Nanobody replacements at the N-terminal helix of Coxiella IscU

A phenylalanine near the end of a short N-terminal helix marks this site on Coxiella IscU, a scaffold protein for iron-sulfur cluster assembly. A glutamate and an asparagine follow it, and a lysine lies at the helix's other end.

Target sequence: MQYSKEVLHYFFENVHAGELDKDDPHVRYGEIATSTEGHLFRLYLRCQNDIITEAKFQAYGSVVATAACEYVCRWAEGKTFDEANHLDSDQIQKALNLSSLQVHAALLIERLWKKTLCF

Starting nanobody (VHH): QVQLVESGGGLVQAGGSLRLSCAASGYSFSTLSMGWYRQAPGKERELVAGIGTRGINIYYADSVKGRFTISRDNAKNTVYLQMNSLKPEDTAVYYCAAWDSRDIDAEYWGQGTQVTVSS

Backbone model:
Amino acid sequence: MQYSKEVLHYFFENVHAGELDKDDPHVRYGEIATSTEGHLFRLYLRCQNDIITEAKFQAYGSVVATAACEYVCRWAEGKTFDEANHLDSDQIQKALNLSSLQVHAALLIERLWKKTLCF
Amino acid sequence: QVQLVESGGGLVQAGGSLRLSCAASGYSFSTLSMGWYRQAPGKERELVAGIGTRGINIYYADSVKGRFTISRDNAKNTVYLQMNSLKPEDTAVYYCAAWDSRDIDAEYWGQGTQVTVSS
Repeated sequence: MQYSKEVLHYFFENVHAGELDKDDPHVRYGEIATSTEGHLFRLYLRCQNDIITEAKFQAYGSVVATAACEYVCRWAEGKTFDEANHLDSDQIQKALNLSSLQVHAALLIERLWKKTLCF
Repeated sequence: QVQLVESGGGLVQAGGSLRLSCAASGYSFSTLSMGWYRQAPGKERELVAGIGTRGINIYYADSVKGRFTISRDNAKNTVYLQMNSLKPEDTAVYYCAAWDSRDIDAEYWGQGTQVTVSS
């Protein structure tokens, strides 16, 4: 499997890996697991005054999905919820320069993202 | 500007072990994510293992999980690949690679070291 330089950058430099307290009323939490592969991804967004102030994730899965989590966390910090609602898999695919064989990871993280924003 | 020099390759019997080293010079090692690629004759180069700047995020290809261990020593500017339970299928030229965490376009490669596993 060949990974773009963008995927490798976000995968190996995941400065947003971690967690926040999901019982904190200012933290939104999302989780997605794949039963066939046993992959697990968690996303935490701290929100104050309709602005995402801190993002964290935990990823136990593919390289591309992990890179997508880090990308989304970097992108989201400082965004309002209205801005955050515009994120989709197409944005993830372009930012990570994904091949057609890697698109499913972008769709998975878009689904995680939408779950987390709807928390 | 970054030079990567591999060592530790050679001929080994199946079931044996080798430890590859990659020394980095000419740049700050602490900003580099490091990895090992391999290329067998007639095959594409593949990422075998990778390690982030802080040594926390680690990748292994499925074909080497449980047998290979990547590690880094930032004081010695060196990344290691411990290869245990070697198989003839592991025969390849192994390349050290580095990606700069601060410059997504900065990618560096070593010249490669041959690993040959006899049956």

All structures and binding effects here are computed, and none has been tested experimentally. Numbering runs sequentially along each chain rather than by an antibody scheme. Each mutant carries replacements in the nanobody and is compared with the parent, the best design up to that point.

The first mutant combines N57S and W99Y. Asn57 in CDR2 hydrogen bonds to the target's Asn14, and Trp99 in CDR3 rests against the target's Leu8 and Phe12. This variant is expected to bind far more weakly than the parent. It has no reliable modeled placement, and since polar and hydrophobic contacts change together, neither replacement can be singled out.

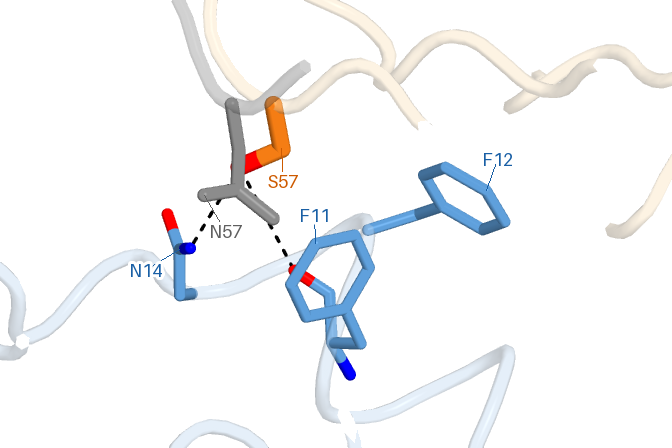
N57S beside the target's Phe11, Phe12 and Asn14, with the old side chain in gray, the new one in orange and target residues in blue. Only one of the repeated predictions is pictured each time, with dashes for its possible hydrogen bonds; the text follows the consensus of the predictions, so the two can differ.

S30T adds a methyl group to Ser30, a CDR1 residue with no lasting target contact. The change is predicted to be neutral for binding. Thr30 also stays clear of the target, which probably explains the indifference.

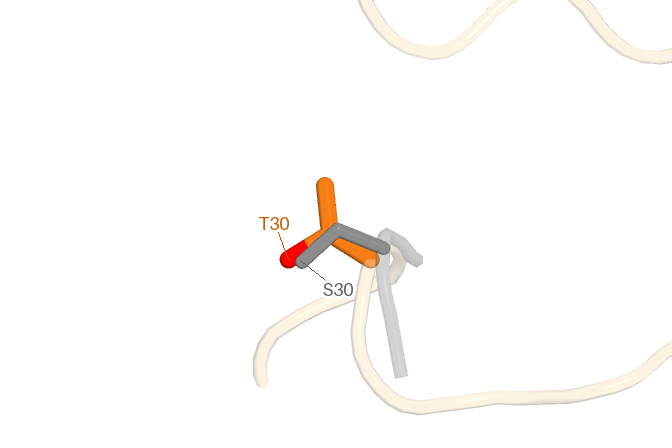
S30T, with no target residue near enough to draw.

I51L rearranges the branching of Ile51 in CDR2, which only grazes the target's Phe12. With I51L, predicted binding comes out about equal to the parent's. Leu51 is just as peripheral. The nanobody's Asn57 gains a hydrogen bond to the Phe12 backbone, without evident benefit.

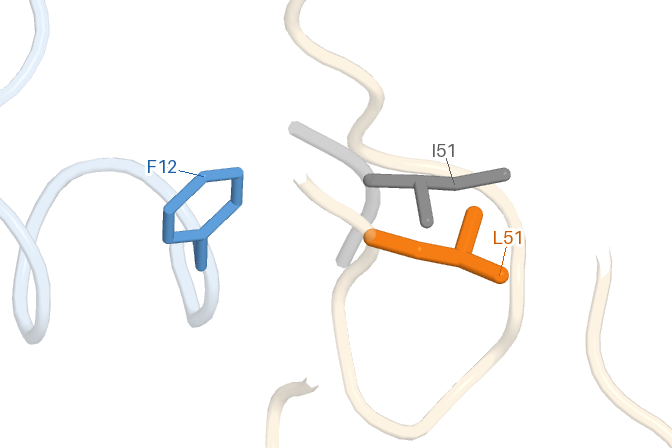
I51L near the target's Phe12.

R54K and I104M come as a pair. Arg54 in CDR2 has no steady partner, while Ile104 in CDR3 lies along the target's Lys5, Glu6 and His9. Modeled binding holds. Lys54 remains free, and Met104 keeps Glu6 and His9 while trading Lys5 for Tyr10. The nanobody's Glu44 also gains a hydrogen bond to the target's Gln2, and its Tyr59 meets the target's Tyr3. Flexible methionine seems to cover the helix about as well as isoleucine.

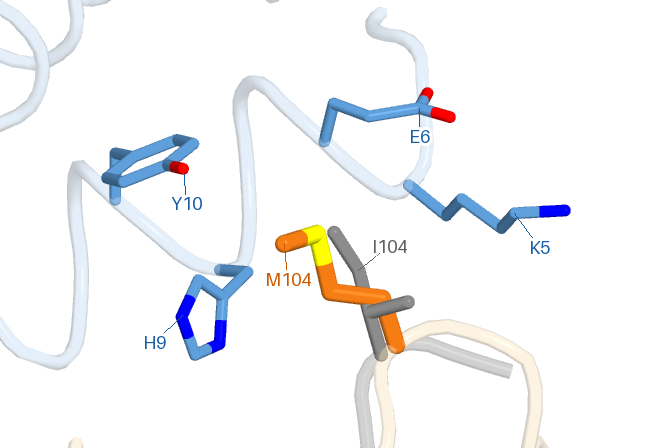
I104M with the target's Lys5, Glu6, His9 and Tyr10.

S33F and T53N alter two partners of the target's Glu13. Ser33 in CDR1 hydrogen bonds to it and touches the target's Phe12, while Thr53 in CDR2 leans on Glu13 and bonds to it through backbone and side chain. The variant is expected to bind on par with the parent. Phe33 spreads over the target's Leu8, His9 and Phe12, and Asn57 bonds to the Phe12 backbone, but Asn53 only brushes Glu13. The nanobody's Trp99 loses Phe12 and its Ser101 loses Glu13. New hydrophobic contact may be offsetting the lost hydrogen bonds.

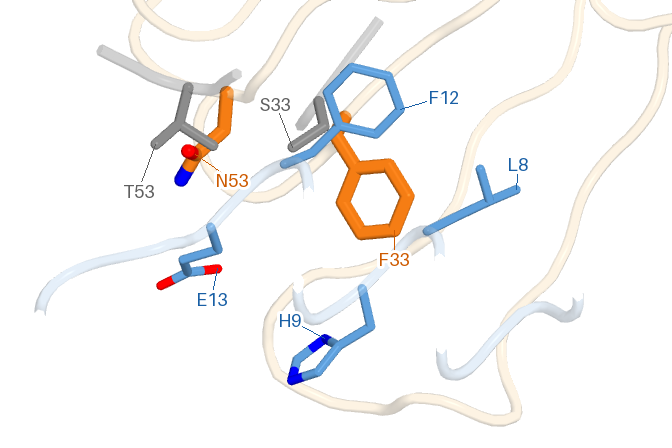
S33F and T53N with the target's Leu8, His9, Phe12 and Glu13.

G52L and N57M put larger hydrophobic side chains into CDR2. Gly52 sits at the edge of the target's Phe12 and Glu13, and Asn57 bonds to the target's Asn14. The pair is predicted to hurt binding badly, leaving no dependable docked arrangement. Crowding where the loop approaches the helix is plausible, though either replacement could be responsible.

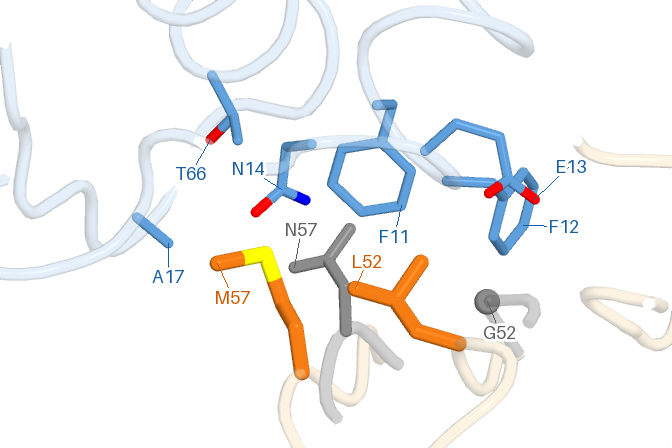
G52L and N57M with target residues including Phe11, Phe12, Glu13 and Asn14.

N57S returns alongside D105H. Asn57 has its hydrogen bond to the target's Asn14, and Asp105 in CDR3 forms a salt bridge with the target's Lys5. With these replacements, computed binding comes out stronger, and this mutant becomes the parent. Ser57 keeps the Asn14 bond, hydrogen bonds to the backbone of the target's Phe11 and Phe12, and nestles against Phe12. His105 has no steady contact, and the nanobody's Tyr59 picks up the target's Tyr3. A short hydroxyl side chain likely fits the backbone at the helix end, although the two replacements are not separated. The result also casts suspicion on W99Y in the first mutant.

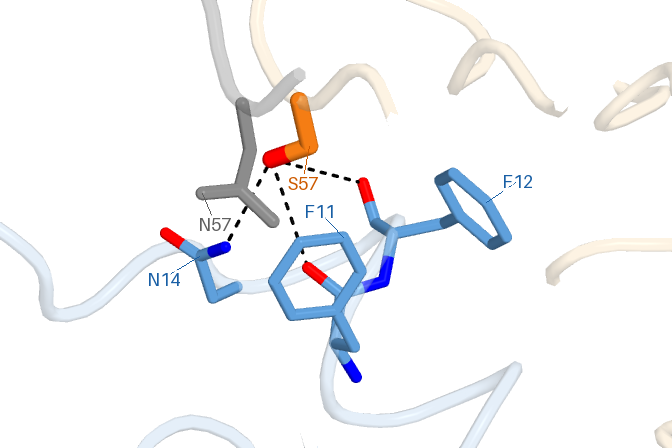
N57S with the target's Phe11, Phe12 and Asn14.

I58L changes the neighboring Ile58, which skims the target's Phe11 and Phe12. Predicted binding stays about level. Leu58 is equally marginal, and Ser57 loses its bond to the Phe11 backbone at no apparent cost.

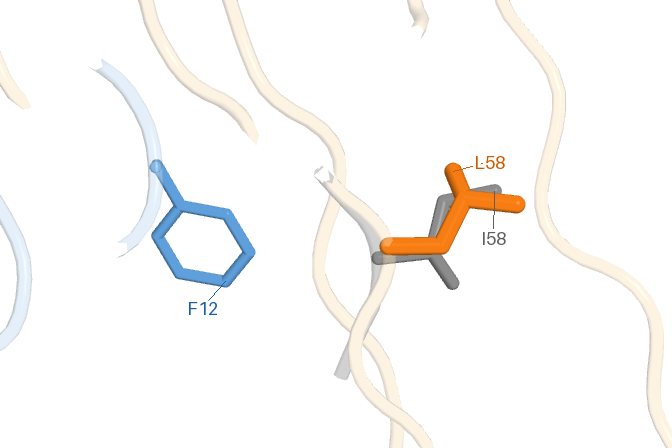
I58L near the target's Phe12.

T53H places an imidazole ring where Thr53 touches the target's Glu13 and bonds to it by backbone and side chain. This variant is predicted to bind much more weakly than the parent. His53 still touches Glu13 and hydrogen bonds to it, but the bond from the nanobody's backbone is gone. The ring may hold the loop away from the carboxylate. That lost bond alone cannot explain the drop, since the mutant with S33F and T53N lacks it too.

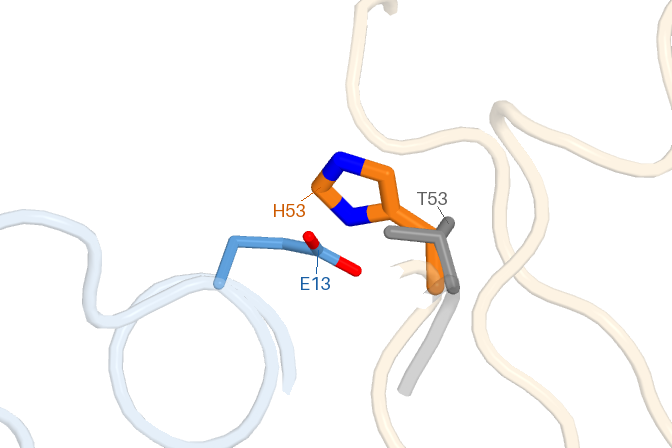
T53H beside the target's Glu13.

S57L substitutes leucine for Ser57, which bonds to the target's Asn14 and the backbone of Phe11 and Phe12. The change sharply hurts predicted binding, and the complex no longer settles into a trustworthy arrangement. Leucine is bulkier and its side chain cannot hydrogen bond, so this single replacement suggests a snug, polar spot.

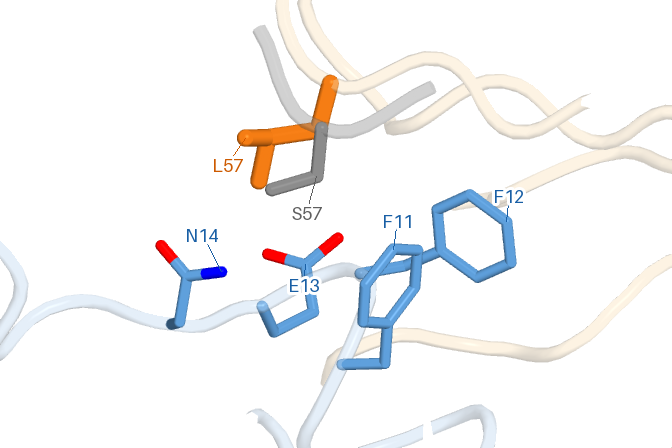
S57L with the target's Phe11, Phe12, Glu13 and Asn14.

S57Y and W99D replace Ser57, with those same bonds, and Trp99, which lies against the target's Leu8. With both, modeled binding comes out far weaker, and the nanobody's position is uncertain. Tyrosine retains a hydroxyl but probably holds it too far out, while aspartate puts a charge beside a leucine. Their separate effects are unknown.

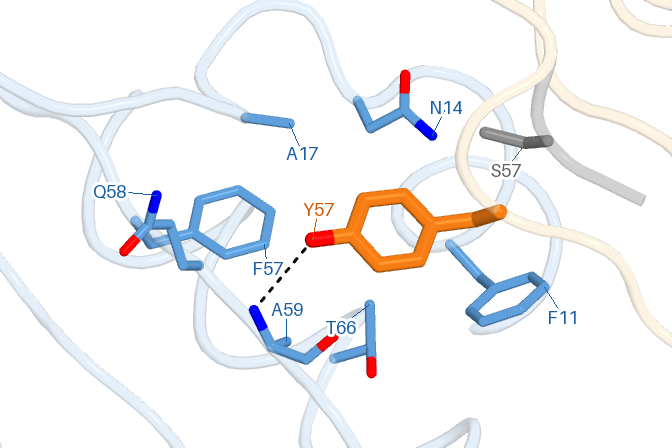
S57Y with target residues including Phe11, Asn14, Ala17 and Thr66.

S101I enlarges Ser101, a CDR3 residue touching the target's Glu13. Binding is expected to hold steady. Ile101 touches the same glutamate, so the position appears to have room for a larger side chain without profiting from it.

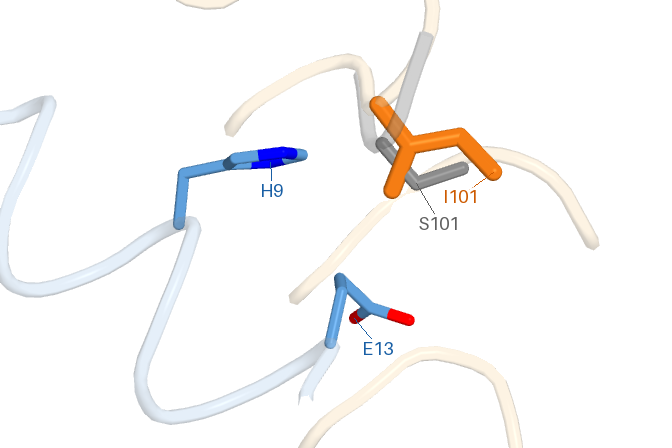
S101I with the target's His9 and Glu13.

T53S removes the methyl group of Thr53, which sits against the target's Glu13 while hydrogen bonding to it. The variant is predicted to bind more strongly, and it becomes the parent. Ser53 keeps the backbone and side-chain bonds and gives up the nonpolar contact. Without the methyl, the loop may meet the carboxylate more comfortably.

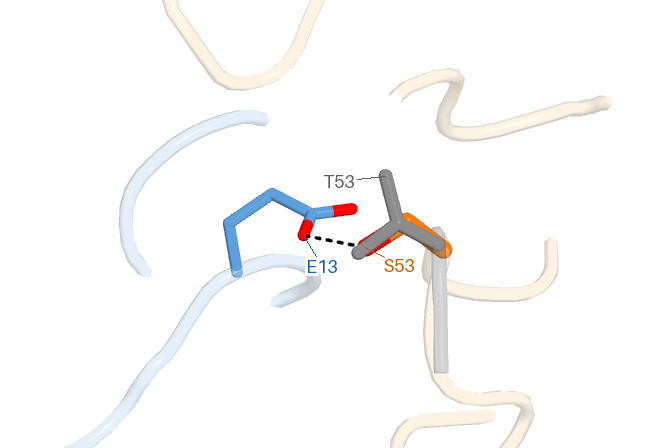
T53S beside the target's Glu13.

W99R exchanges the indole of Trp99, resting on the target's Leu8, for a long, positively charged side chain. The change helps predicted binding, making this mutant the parent. Arg99 lies against the target's Lys5 instead, and the nanobody's His105 now touches that lysine too. Meanwhile, the nanobody's Ser33 loses its bond to the target's Glu13, and its Glu107 loses a salt bridge to Lys5. These contacts do not readily explain the gain, particularly with two positive side chains so close.

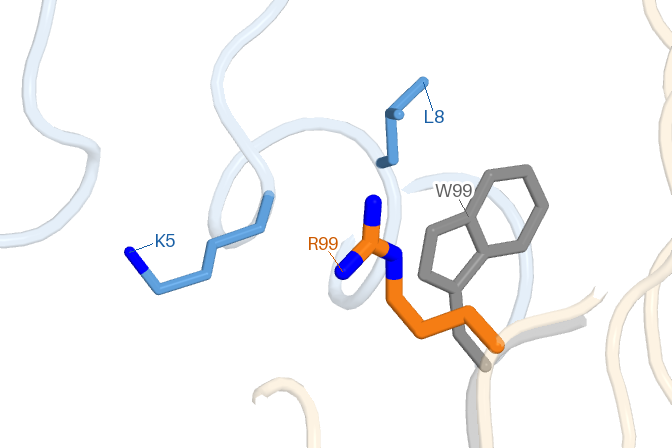
W99R with the target's Lys5 and Leu8.

S53N and R99D alter Ser53, hydrogen bonded to the target's Glu13, and Arg99, which lies against the target's Lys5. Computed binding comes out far weaker, with no convincing placement, even though aspartate might seem a natural partner for lysine. Asn53 is tolerated in the earlier pairing with S33F, whereas both mutants with Asp99 fare poorly. That points toward the aspartate, but it is never tried alone.

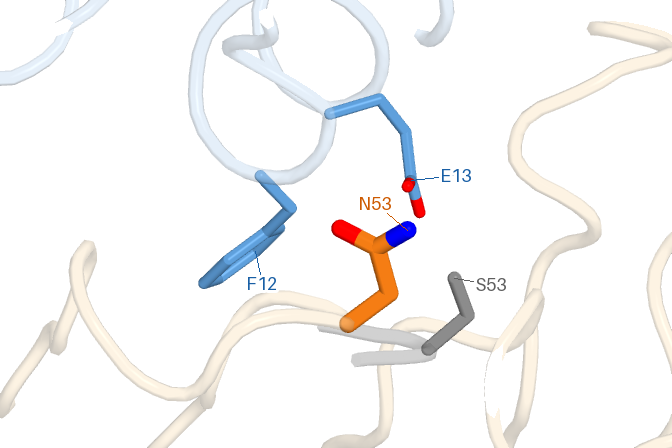
S53N with the target's Phe12 and Glu13.

I104F puts an aromatic ring in place of Ile104, which covers the target's Lys5, Glu6 and His9. Predicted binding is essentially unchanged. Phe104 covers the same residues, suggesting that this face of the helix accepts hydrophobic side chains of various shapes.

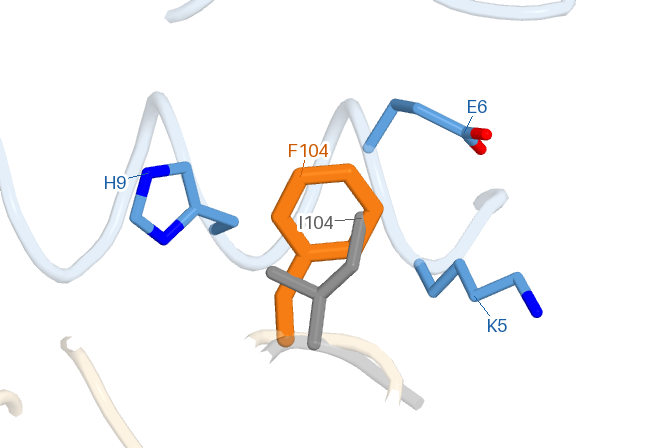
I104F with the target's Lys5, Glu6 and His9.

The best design overall carries T53S, N57S, W99R and D105H. It is predicted to bind far better than the starting nanobody, with a confidently modeled interface.

Final nanobody: QVQLVESGGGLVQAGGSLRLSCAASGYSFSTLSMGWYRQAPGKERELVAGIGSRGISIYYADSVKGRFTISRDNAKNTVYLQMNSLKPEDTAVYYCAARDSRDIHAEYWGQGTQVTVSS

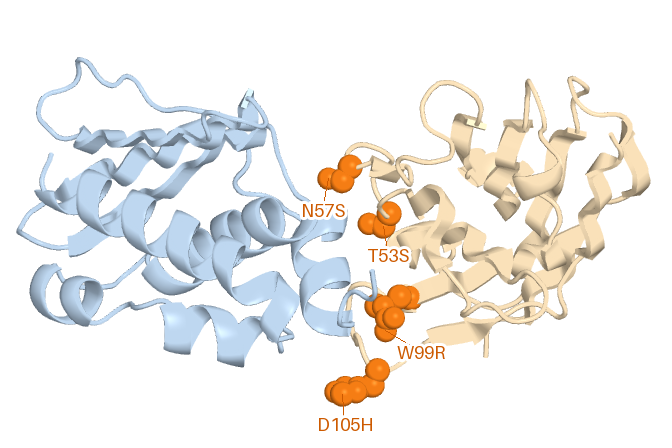
The final complex, with the target in pale blue, the nanobody in pale orange and side chains that differ from the start as orange spheres.

The predictions favor small hydroxyl side chains where CDR2 meets the end of the target helix. Serine at nanobody position 53 bonds to the target's Glu13, and serine at 57 reaches the target's Asn14 and Phe11 backbone while touching Phe11 and Phe12. Beside them, the nanobody's Tyr59 supplies an aromatic surface for the target's Tyr3, Phe12 and Val63. Its Arg54 bonds to the Asn14 backbone and its framework Arg45 backbone to the target's Gln2.

In CDR3, the models favor arginine over tryptophan at 99 and accept isoleucine, methionine or phenylalanine at 104. Arg99, Ile104 and His105 all contact the target's Lys5, and a salt bridge to it appears dispensable. Conservative replacements at nanobody positions 30, 51 and 58 offer little, as does isoleucine at 101. The clearest things to avoid are histidine at 53 and leucine at 57. Leucine at 52, methionine or tyrosine at 57, and tyrosine or aspartate at 99 are also suspect, though they appear only in pairs of replacements predicted to bind poorly.